Edits to a Nanobody Against an Aeromonas Toxin, and Their Predicted Effects

The target is a toxin of the RelE/ParE family, from a type II toxin-antitoxin system of Aeromonas.

Target sequence: MNSFSLGWEDAALDDRGAIYEFLVEFNLEAAERTDRLIEEAAESLMLQPHRHPACSDGNGRKMVLTKIPFILIYSVDTKMNCVRVMRVFHQAQKIPKLDH

Starting nanobody, numbered sequentially along the chain shown: QVQLVESGGGSVQAGGSLRLSCAASGRITWKQTRAWFRQAPGKERENVAVIKGFSGKTYYAESVKGRFTISRDNAKNTVYLQMNSLKPEDTAVYYCAALVKVAGGLYKPSDVRYWGQGTQVTVSS

Predicted starting complex, target first:
């Protein structure tokens, strides 16, 4: 196979929605650009899904985006040849269960 | 300029069907959550159906489950409400809405950023 399929968990789609709703209040172009970059980053996982480090809590892998301040949390199912984006977090956002 | 424009309302006998449409313009896009609300005479405005922007996941008020279906056409920036097996209790002004909050399930009127003008649905027995 030349690439993995890509899927989005409902929570990750809700994260994209929250980011979009926040940004569109200030700047429609920024909201659209940010979501496009999130989608492009996720699509890049289809070729080399293992290049990013595993999460410290053992759940999935973490891709830190360079052009916008967001992180993708995803999992790779090598048996089914698919990548599933689980969450999209702002880089400065604290995850209550992971940080003190 | 932001507008939500409902169409498709009218009068129908109990057991009949109607399809409402809501076209959006301006910066309301398919990526935002859209909803249908209704207000019967003497009652508060209530959320009857929701379609989430990115996931397309749908939610319904208990009173309309199995009878109403919310759907969308992203290219036309339009949402629809297919109303089947209509009852006199469904008589109301129906409003489409675009929301400011991402949450699961149904929404309160205070969560709505943009309202349409409303379209009357009358179901006679």
């Amino acid at each position: 196979m030349n690439s993995f399929s890509l899927g989005w968990e409902d929570a990750a789609l809700d994260d994209r929605g929250a980011i979009y709703e926040f940004l569109v209040e200030f700047n429609l172009e920024a909201a659209e650009r940010t979501d496009r970059l999130i989608e492009e980053a996720a699509e890049s996982l289809m070729l080399q899904p293992h290049r990013h480090p595993a999460c410290s809590d053992g759940n999935g892998r973490k891709m830190v985006l360079t052009k916008i301040p967001f992180i993708l949390i995803y999992s790779v199912d090598t048996k089914m040849n698919c990548v599933r984006v689980m969450r999209v977090f702002h880089q400065a956002q604290k995850i209550p269960k992971l940080d003190h | 300029q932001v507008q939500l424009v409902e169409s498709g309302g009218g009068s129908v006998q109990a057991g009949g069907s109607l399809r409402l449409s809501c076209a959006a313009s301006g910066r309301i896009t398919w990526k935002q959550t859209r909803a249908w609300f209704r207000q019967a005479p003497g009652k508060e405005r209530e959320n009857v159906a929701v379609i989430k922007g990115f996931s397309g996941k749908t939610y319904y008020a208990e009173s309309v489950k199995g009878r109403f279906t919310i759907s969308r056409d992203n290219a036309k920036n339009t949402v629809y409400l297919q109303m089947n097996s209509l009852k006199p209790e469904d008589t109301a002004v129906y409003y489409c809405a675009a929301l400011v909050k991402v949450a699961g399930g149904l929404y309160k009127p205070s969560d709505v950023r943009y309202w349409g003008q409303g379209t009357q649905v009358t179901v006679s027995s």

All structures here are computed models, and every change in binding is a prediction, not a laboratory measurement.

1. The first mutant changes the starting nanobody, which serves as the working design, at two places: S55G in CDR2 and A103I in CDR3. S55G plus A103I: keep or toss, by predicted binding?

Prediction: Keep; binding improves. S55 packs against the target's L13, while G55 makes only marginal contact with it. Neither A103 nor I103 holds a steady contact with the target. The contacts therefore don't explain the gain, and the two edits can't be credited separately. Both are carried forward, so the working design now has G55 and I103.

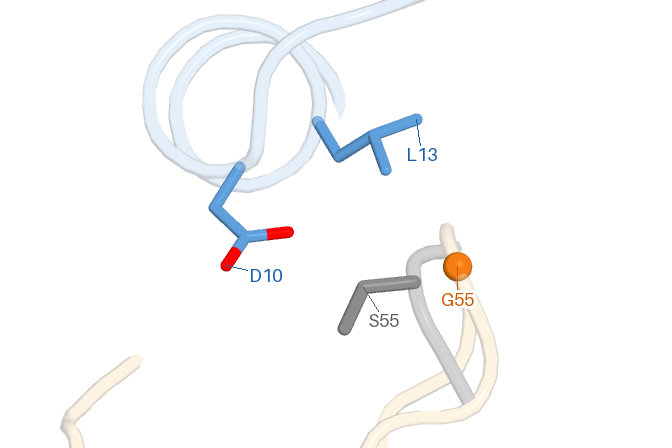
Close-up of S55G near the target's D10 and L13, with the old side chain in gray, the new one in orange and the target's residues in blue. Only one of the repeated predictions is pictured each time, with dashes for its possible hydrogen bonds; a bond that most other predictions lack is treated as absent in the text.

2. The next mutant carries one edit in CDR1, R27Q. Compare it with the working design: which is predicted to bind the target more tightly?

Prediction: Neither; they look equivalent. The side chain of R27 makes an H-bond to the backbone of the target's V24 and packs against L28. Q27 keeps the packing but loses the H-bond. Since the loss costs nothing noticeable, that bond probably contributes little here. The working design keeps R27.

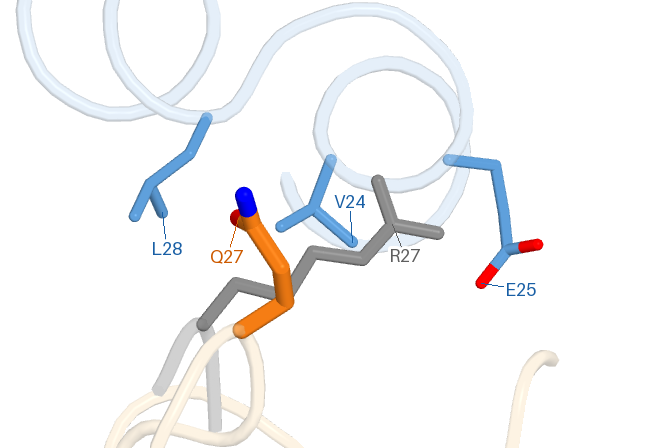
Close-up of R27Q with the target's V24, E25 and L28.

3. The same CDR1 position is edited again, this time as R27H. Is this predicted to be a gain-of-affinity substitution?

Prediction: No, affinity is unchanged. H27 gives up both the H-bond to the V24 backbone and the packing on L28, and it rests against V24 instead. As with glutamine, the exchange comes out about even. A reasonable inference is that this edge of the interface tolerates different polar side chains. R27 stays in the working design.

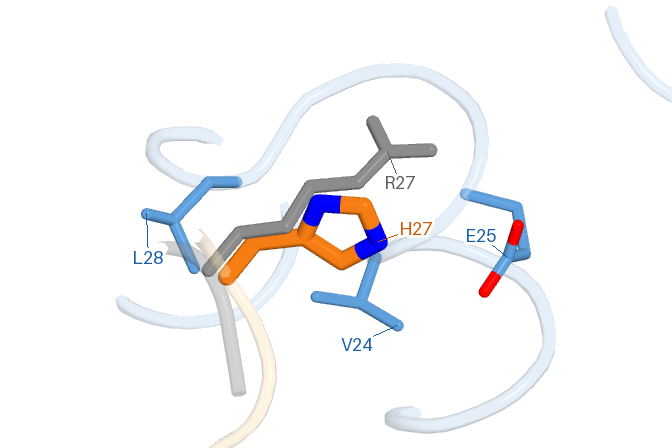
Close-up of R27H with the target's V24, E25 and L28.

4. This mutant pairs G55E in CDR2 with V100M in CDR3. Are the two edits together expected to increase the affinity of the binder for the target?

Prediction: No; a large decrease is expected. E55 packs on the target's L13, but it also brings a negative charge close to D10, which is negative too. Nearby, the binder's F54 loses its packing on L13 and Y20. At position 100, valine and methionine alike only graze E21 and E25. Charge repulsion at position 55 is a likely contributor, though the pair was not split to prove it. Neither edit is kept.

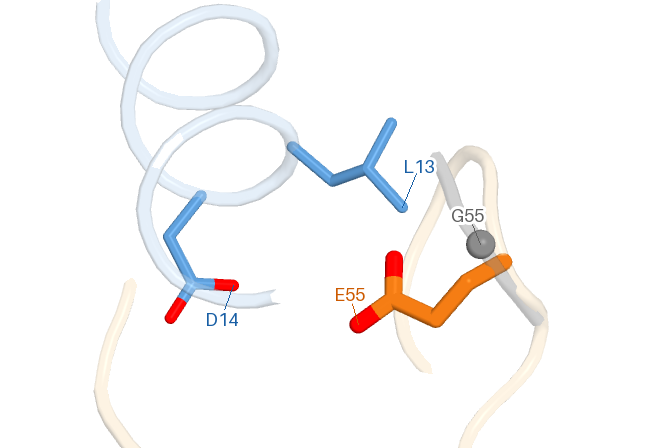
Close-up of G55E with the target's L13 and D14.

5. Three edits arrive together: R27V and K31Y in CDR1, and R113Y in CDR3. Is this set predicted to be harmful or helpful to the complex with the target?

Prediction: Harmful, and strongly so. In the working design, R27 bonds to the V24 backbone, K31 packs on Y20 and forms salt bridges with E32 and D35, and R113 forms a salt bridge with E25. The mutant's model is too uncertain to show what replaces these contacts. What is certain is that three positive charges disappear opposite an acidic surface, which plausibly weakens the attraction. The blame can't be divided among the edits, and all three are dropped.

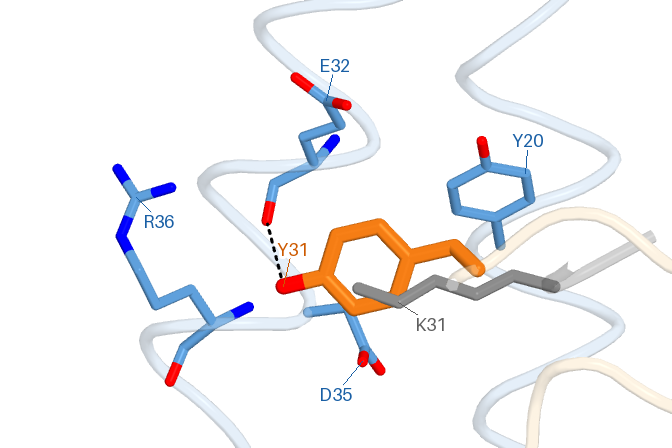
Close-up of K31Y with the target's Y20, E32, D35 and R36.

6. One edit in CDR2, F54Y, adds a hydroxyl group to an aromatic ring. I would like to ask, if you don't mind, whether F54Y is predicted to be bad news for the binding of the binder.

Prediction: Yes, it's bad news. F54 packs on five target residues: L13, R16, G17, Y20 and D35. Y54 keeps four of them, loses Y20 and gains an H-bond to D35. Because this is a single edit, the loss belongs to it. The inference is that the new bond doesn't repay the cost of placing a polar group in a contact that suits a greasy ring. F54 remains.

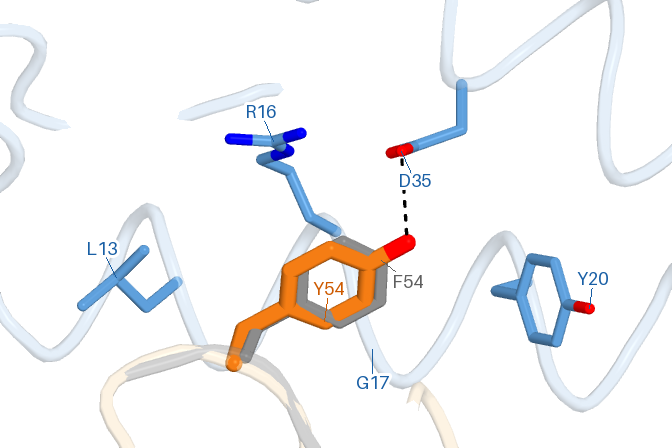
Close-up of F54Y with the target's L13, R16, G17, Y20 and D35.

7. A single CDR3 edit, V100R, swaps a small greasy side chain for a long, positively charged one. V100R: keep or toss, by predicted binding?

Prediction: Keep; binding improves. V100 only grazes the target's E21 and E25, and R100 itself does little more, touching E21 lightly. Around it, however, the binder's R113 adds a salt bridge with E21 to the one it has with E25, while the backbone of T33 loses an H-bond to E21. A likely reason for the gain is the extra positive charge beside two glutamates. R100 joins G55 and I103 in the working design.

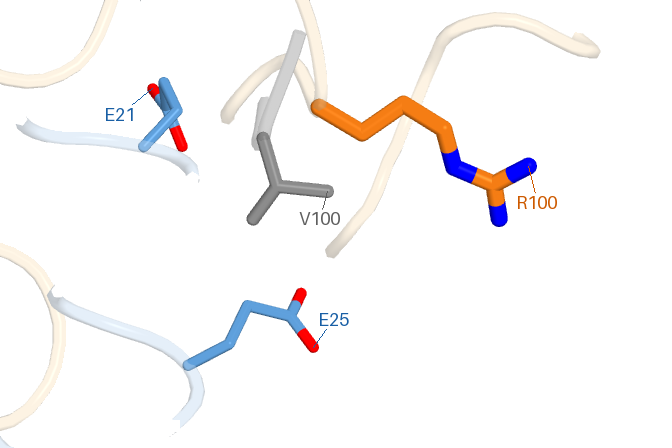
Close-up of V100R with the target's E21 and E25.

8. Two CDR3 edits come next, R100L and V102A. Compare this mutant with the working design: which is predicted to bind the target more tightly?

Prediction: The working design does. L100 still brushes E21, but the positive charge is gone, and so is the salt bridge between the binder's R113 and E21. V102 packs on the target's D14 and G17, whereas A102 has no steady contact. Lost charge and lost greasy surface could each contribute, and the mutant doesn't separate them. R100 and V102 both stay.

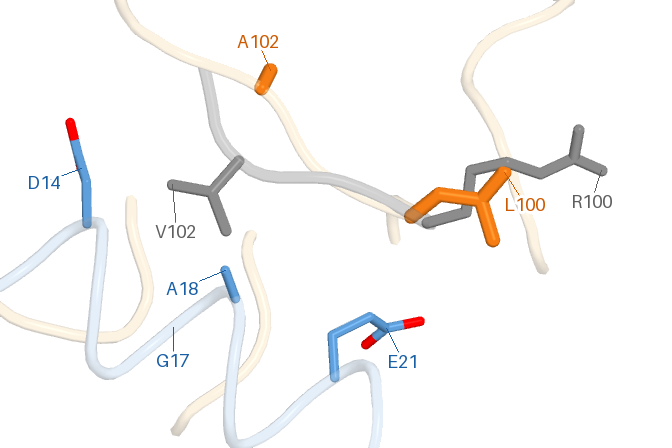
Close-up of V102A and R100L with the target's D14, G17, A18 and E21.

9. This mutant combines F54L and G55R in CDR2 with R113K in CDR3. Is the combination predicted to be a gain of affinity?

Prediction: No, it reduces affinity by a wide margin. R55 does form salt bridges with the target's D10 and D14, but K57 and K52 lose theirs with those same two residues. L54 keeps its packing on L13 and R16 and loses G17, Y20 and D35. K113 merely grazes E25, where R113 had salt bridges with E21 and E25. One inference is that the new arginine competes with lysines already serving those aspartates. With three edits mixed, no single culprit can be named, and none is carried forward.

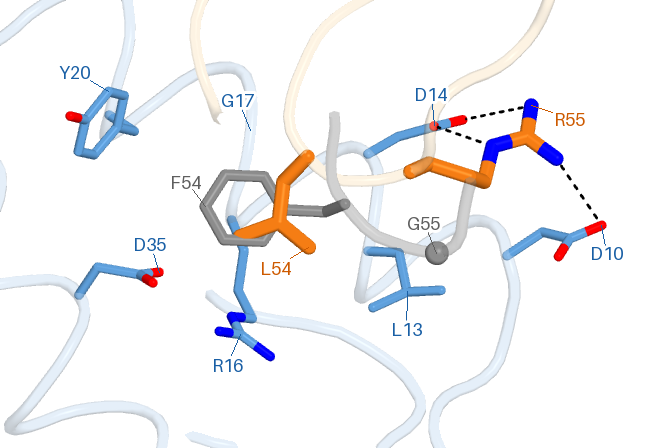
Close-up of F54L and G55R with the target's D10, L13, D14, R16, G17, Y20 and D35.

10. Another triple mutant has Q32G in CDR1, F54Y in CDR2 and R100V in CDR3. Is it expected to increase the affinity of the binder for the target?

Prediction: No; a large decrease is expected. In the working design, Q32 packs on Y20 and E21, F54 covers its five-residue patch, and R100 lies lightly against E21. The mutant's placement on the target is too uncertain for its new contacts to be read. F54Y alone is already unfavorable in the sixth mutant, and the other two edits remove side chain bulk or charge, but their shares remain unknown. The working design is unchanged.

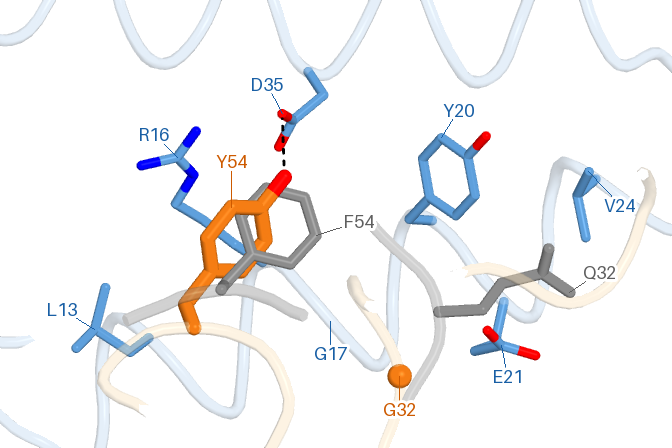
Close-up of F54Y and Q32G with the target's L13, R16, G17, Y20, E21, V24 and D35.

11. Now position 55 in CDR2 is edited alone, as G55I. Is G55I predicted to be harmful or helpful to the complex with the target?

Prediction: Harmful, by a large margin. On paper the contacts grow: G55 barely meets L13, while I55 packs on both D10 and L13, and the backbone of T33 gains an H-bond to E21. The contact list therefore doesn't explain the loss. A cautious inference is that a bulky side chain is poorly accommodated here, whatever it touches. G55 stays.

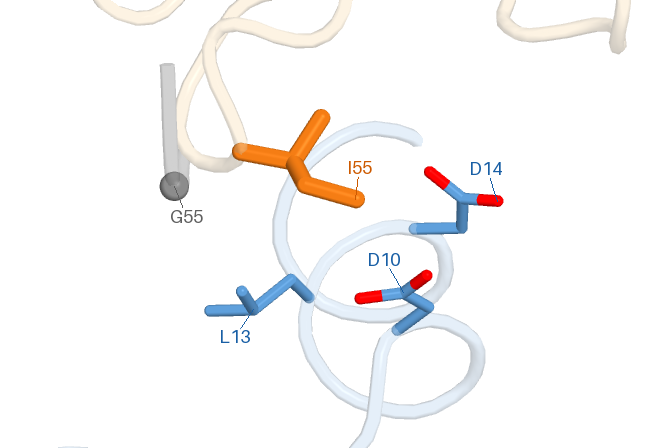
Close-up of G55I with the target's D10, L13 and D14.

12. Three edits are made at once: G26L in CDR1, F54E in CDR2 and L99Y in CDR3. I would like to ask, if you don't mind, whether this trio is predicted to be bad news for the binding of the binder.

Prediction: Yes, it's very bad news. G26 has no steady contact with the target and L99 only skims E21, so F54, with its broad packing, is the most exposed to loss. No reliable model shows the new contacts. Still, E54 would put a negative charge where the ring sits beside D35, a plausible source of trouble. The trio isn't separated, and all of it is set aside.

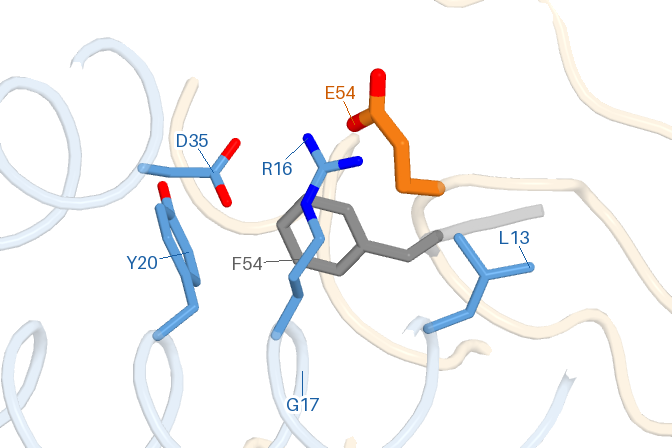
Close-up of F54E, laid onto the earlier design's pose, with the target's L13, R16, G17, Y20 and D35.

13. This mutant carries Q32Y in CDR1, K52R in CDR2 and R113Y in CDR3. Q32Y, K52R and R113Y together: keep or toss, by predicted binding?

Prediction: Toss; binding worsens greatly. Q32 packs on Y20 and E21, but Y32 only skims Y20 and V24. R52 preserves the salt bridge that K52 makes with D14. Y113 has no steady contact, so the salt bridges from R113 to E21 and E25 vanish. Losing that charge pairing is a reasonable part of the explanation, although the edits aren't tested apart here. The working design keeps Q32, K52 and R113.

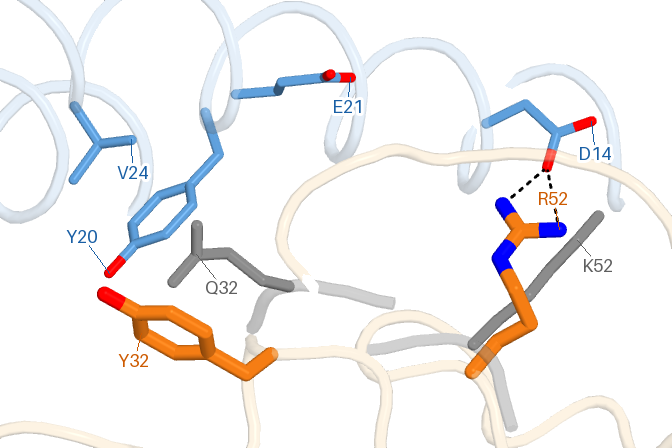
Close-up of Q32Y and K52R with the target's D14, Y20, E21 and V24.

14. Two edits are paired, F54L in CDR2 and R100I in CDR3. Compare this mutant with the working design: which is predicted to bind the target more tightly?

Prediction: The working design does. L54 keeps only the packing on R16, out of the five residues F54 covers. I100 has no steady contact, and R113 loses its salt bridge with E21. An H-bond from Q32 to E21 appears but evidently doesn't compensate. The smaller, non-aromatic side chain probably fills the patch less well, though the loss of R100 is mixed in. Both edits are dropped.

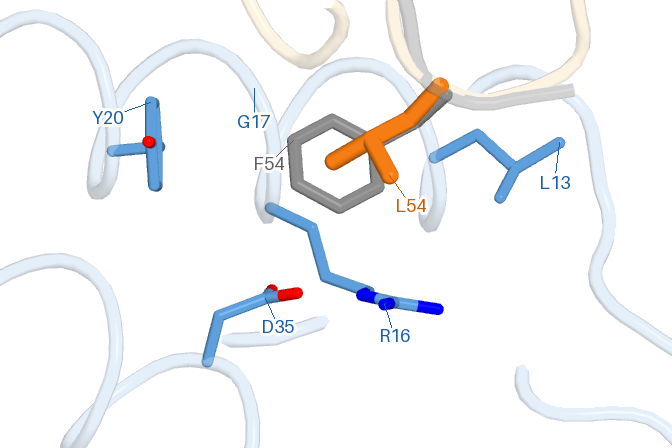
Close-up of F54L with the target's L13, R16, G17, Y20 and D35.

15. Here Q32T in CDR1 is joined by G104N and Y107L in CDR3. Is this trio predicted to be a gain of affinity?

Prediction: Yes, affinity improves. T32 gives up Y20 but still packs on E21 and adds an H-bond to it. N104 makes an H-bond to D14, where G104 had no steady contact; position 107 has none before or after. Elsewhere, R27 gains an H-bond to the E25 backbone, and R100 gains a salt bridge with E21 and packing on V24, while R113 loses its salt bridges with E21 and E25. New polar partners for acidic residues may help, but credit belongs to the trio as a whole. All three edits enter the working design.

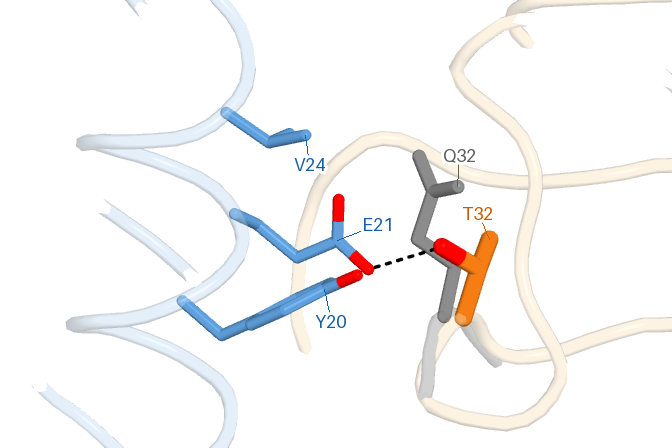
Close-up of Q32T with the target's Y20, E21 and V24.

16. A single CDR3 edit follows, L99H. Is L99H expected to increase the affinity of the binder for the target?

Prediction: No; a large decrease is expected. L99 and H99 both do no more than graze E21. The changes lie nearby: R100 gains a salt bridge with E25 but loses its packing on V24, and R27 loses its H-bond to the E25 backbone. These modest shifts don't clearly account for so large a drop. Perhaps a greasy side chain matters here for the binder's own loop more than for direct contact. L99 stays.

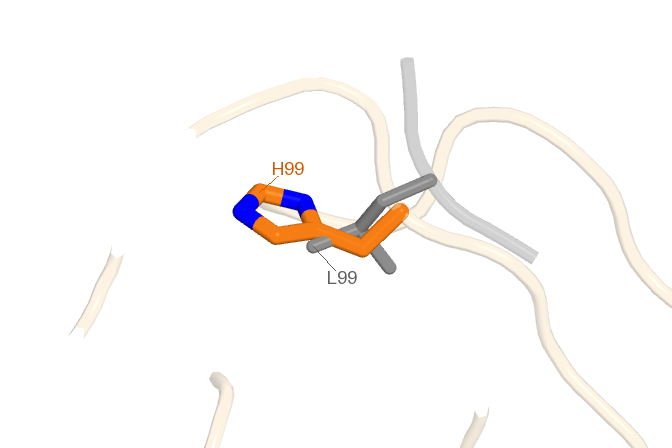
Close-up of L99H, with no target residue close enough to be drawn.

17. This mutant makes one conservative edit in CDR2, K52R. Is K52R predicted to be harmful or helpful to the complex with the target?

Prediction: Harmful. K52 forms a salt bridge with the target's D14, and R52 forms one too, so the listed contacts don't explain the loss. Both side chains carry a positive charge, which suggests that charge alone isn't enough and that lysine's size or shape suits this spot better. K52 stays.

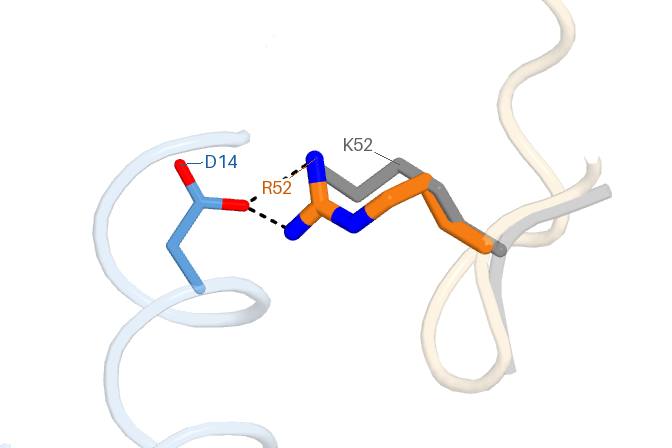
Close-up of K52R with the target's D14.

The best design overall is therefore the one reached with the fifteenth mutant. It carries S55G, A103I, V100R, Q32T, G104N and Y107L, and is predicted to bind far better than the starting nanobody.

Final nanobody: QVQLVESGGGSVQAGGSLRLSCAASGRITWKTTRAWFRQAPGKERENVAVIKGFGGKTYYAESVKGRFTISRDNAKNTVYLQMNSLKPEDTAVYYCAALRKVINGLLKPSDVRYWGQGTQVTVSS

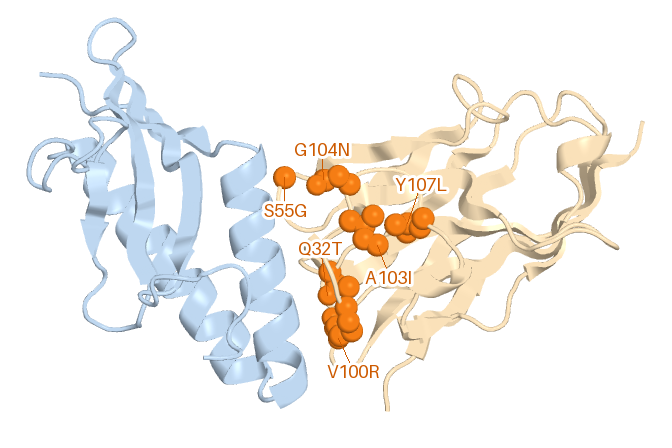
The whole final complex, with the target in pale blue, the binder in pale orange and the side chains that differ from the start shown as orange spheres.

What does this target want from a binder? Its face is rich in acidic residues around a small greasy patch, and the predictions favor a binder that matches both. At position 54 they favor phenylalanine, which packs on L13, R16, G17, Y20 and D35. Tyrosine is worse there by itself, and leucine and glutamate appear only in losing combinations. Next door, position 55 favors glycine: isoleucine alone is strongly unfavorable, and glutamate and arginine fall in poor mixed mutants.

Positive charge is favored opposite the acids, but placement matters. K52 pairs with D14 and is preferred to arginine; K57 pairs with D10 and K31 with E32 and D35, though neither is tested alone. R100, beside E21 and E25, is a predicted gain by itself. R113 is less clear, since its replacements came in mixed mutants and the final design lacks its salt bridges. Position 27 tolerates glutamine or histidine, at least in the early design.

In CDR3, V102 offers useful greasy packing, and L99 is best left alone. T32 and N104 add H-bonds to E21 and D14, but their separate worth is unknown. The predictions favor avoiding negative charge near the target's aspartates and bulk at position 55. They also caution against assuming that a longer list of contacts means stronger predicted binding.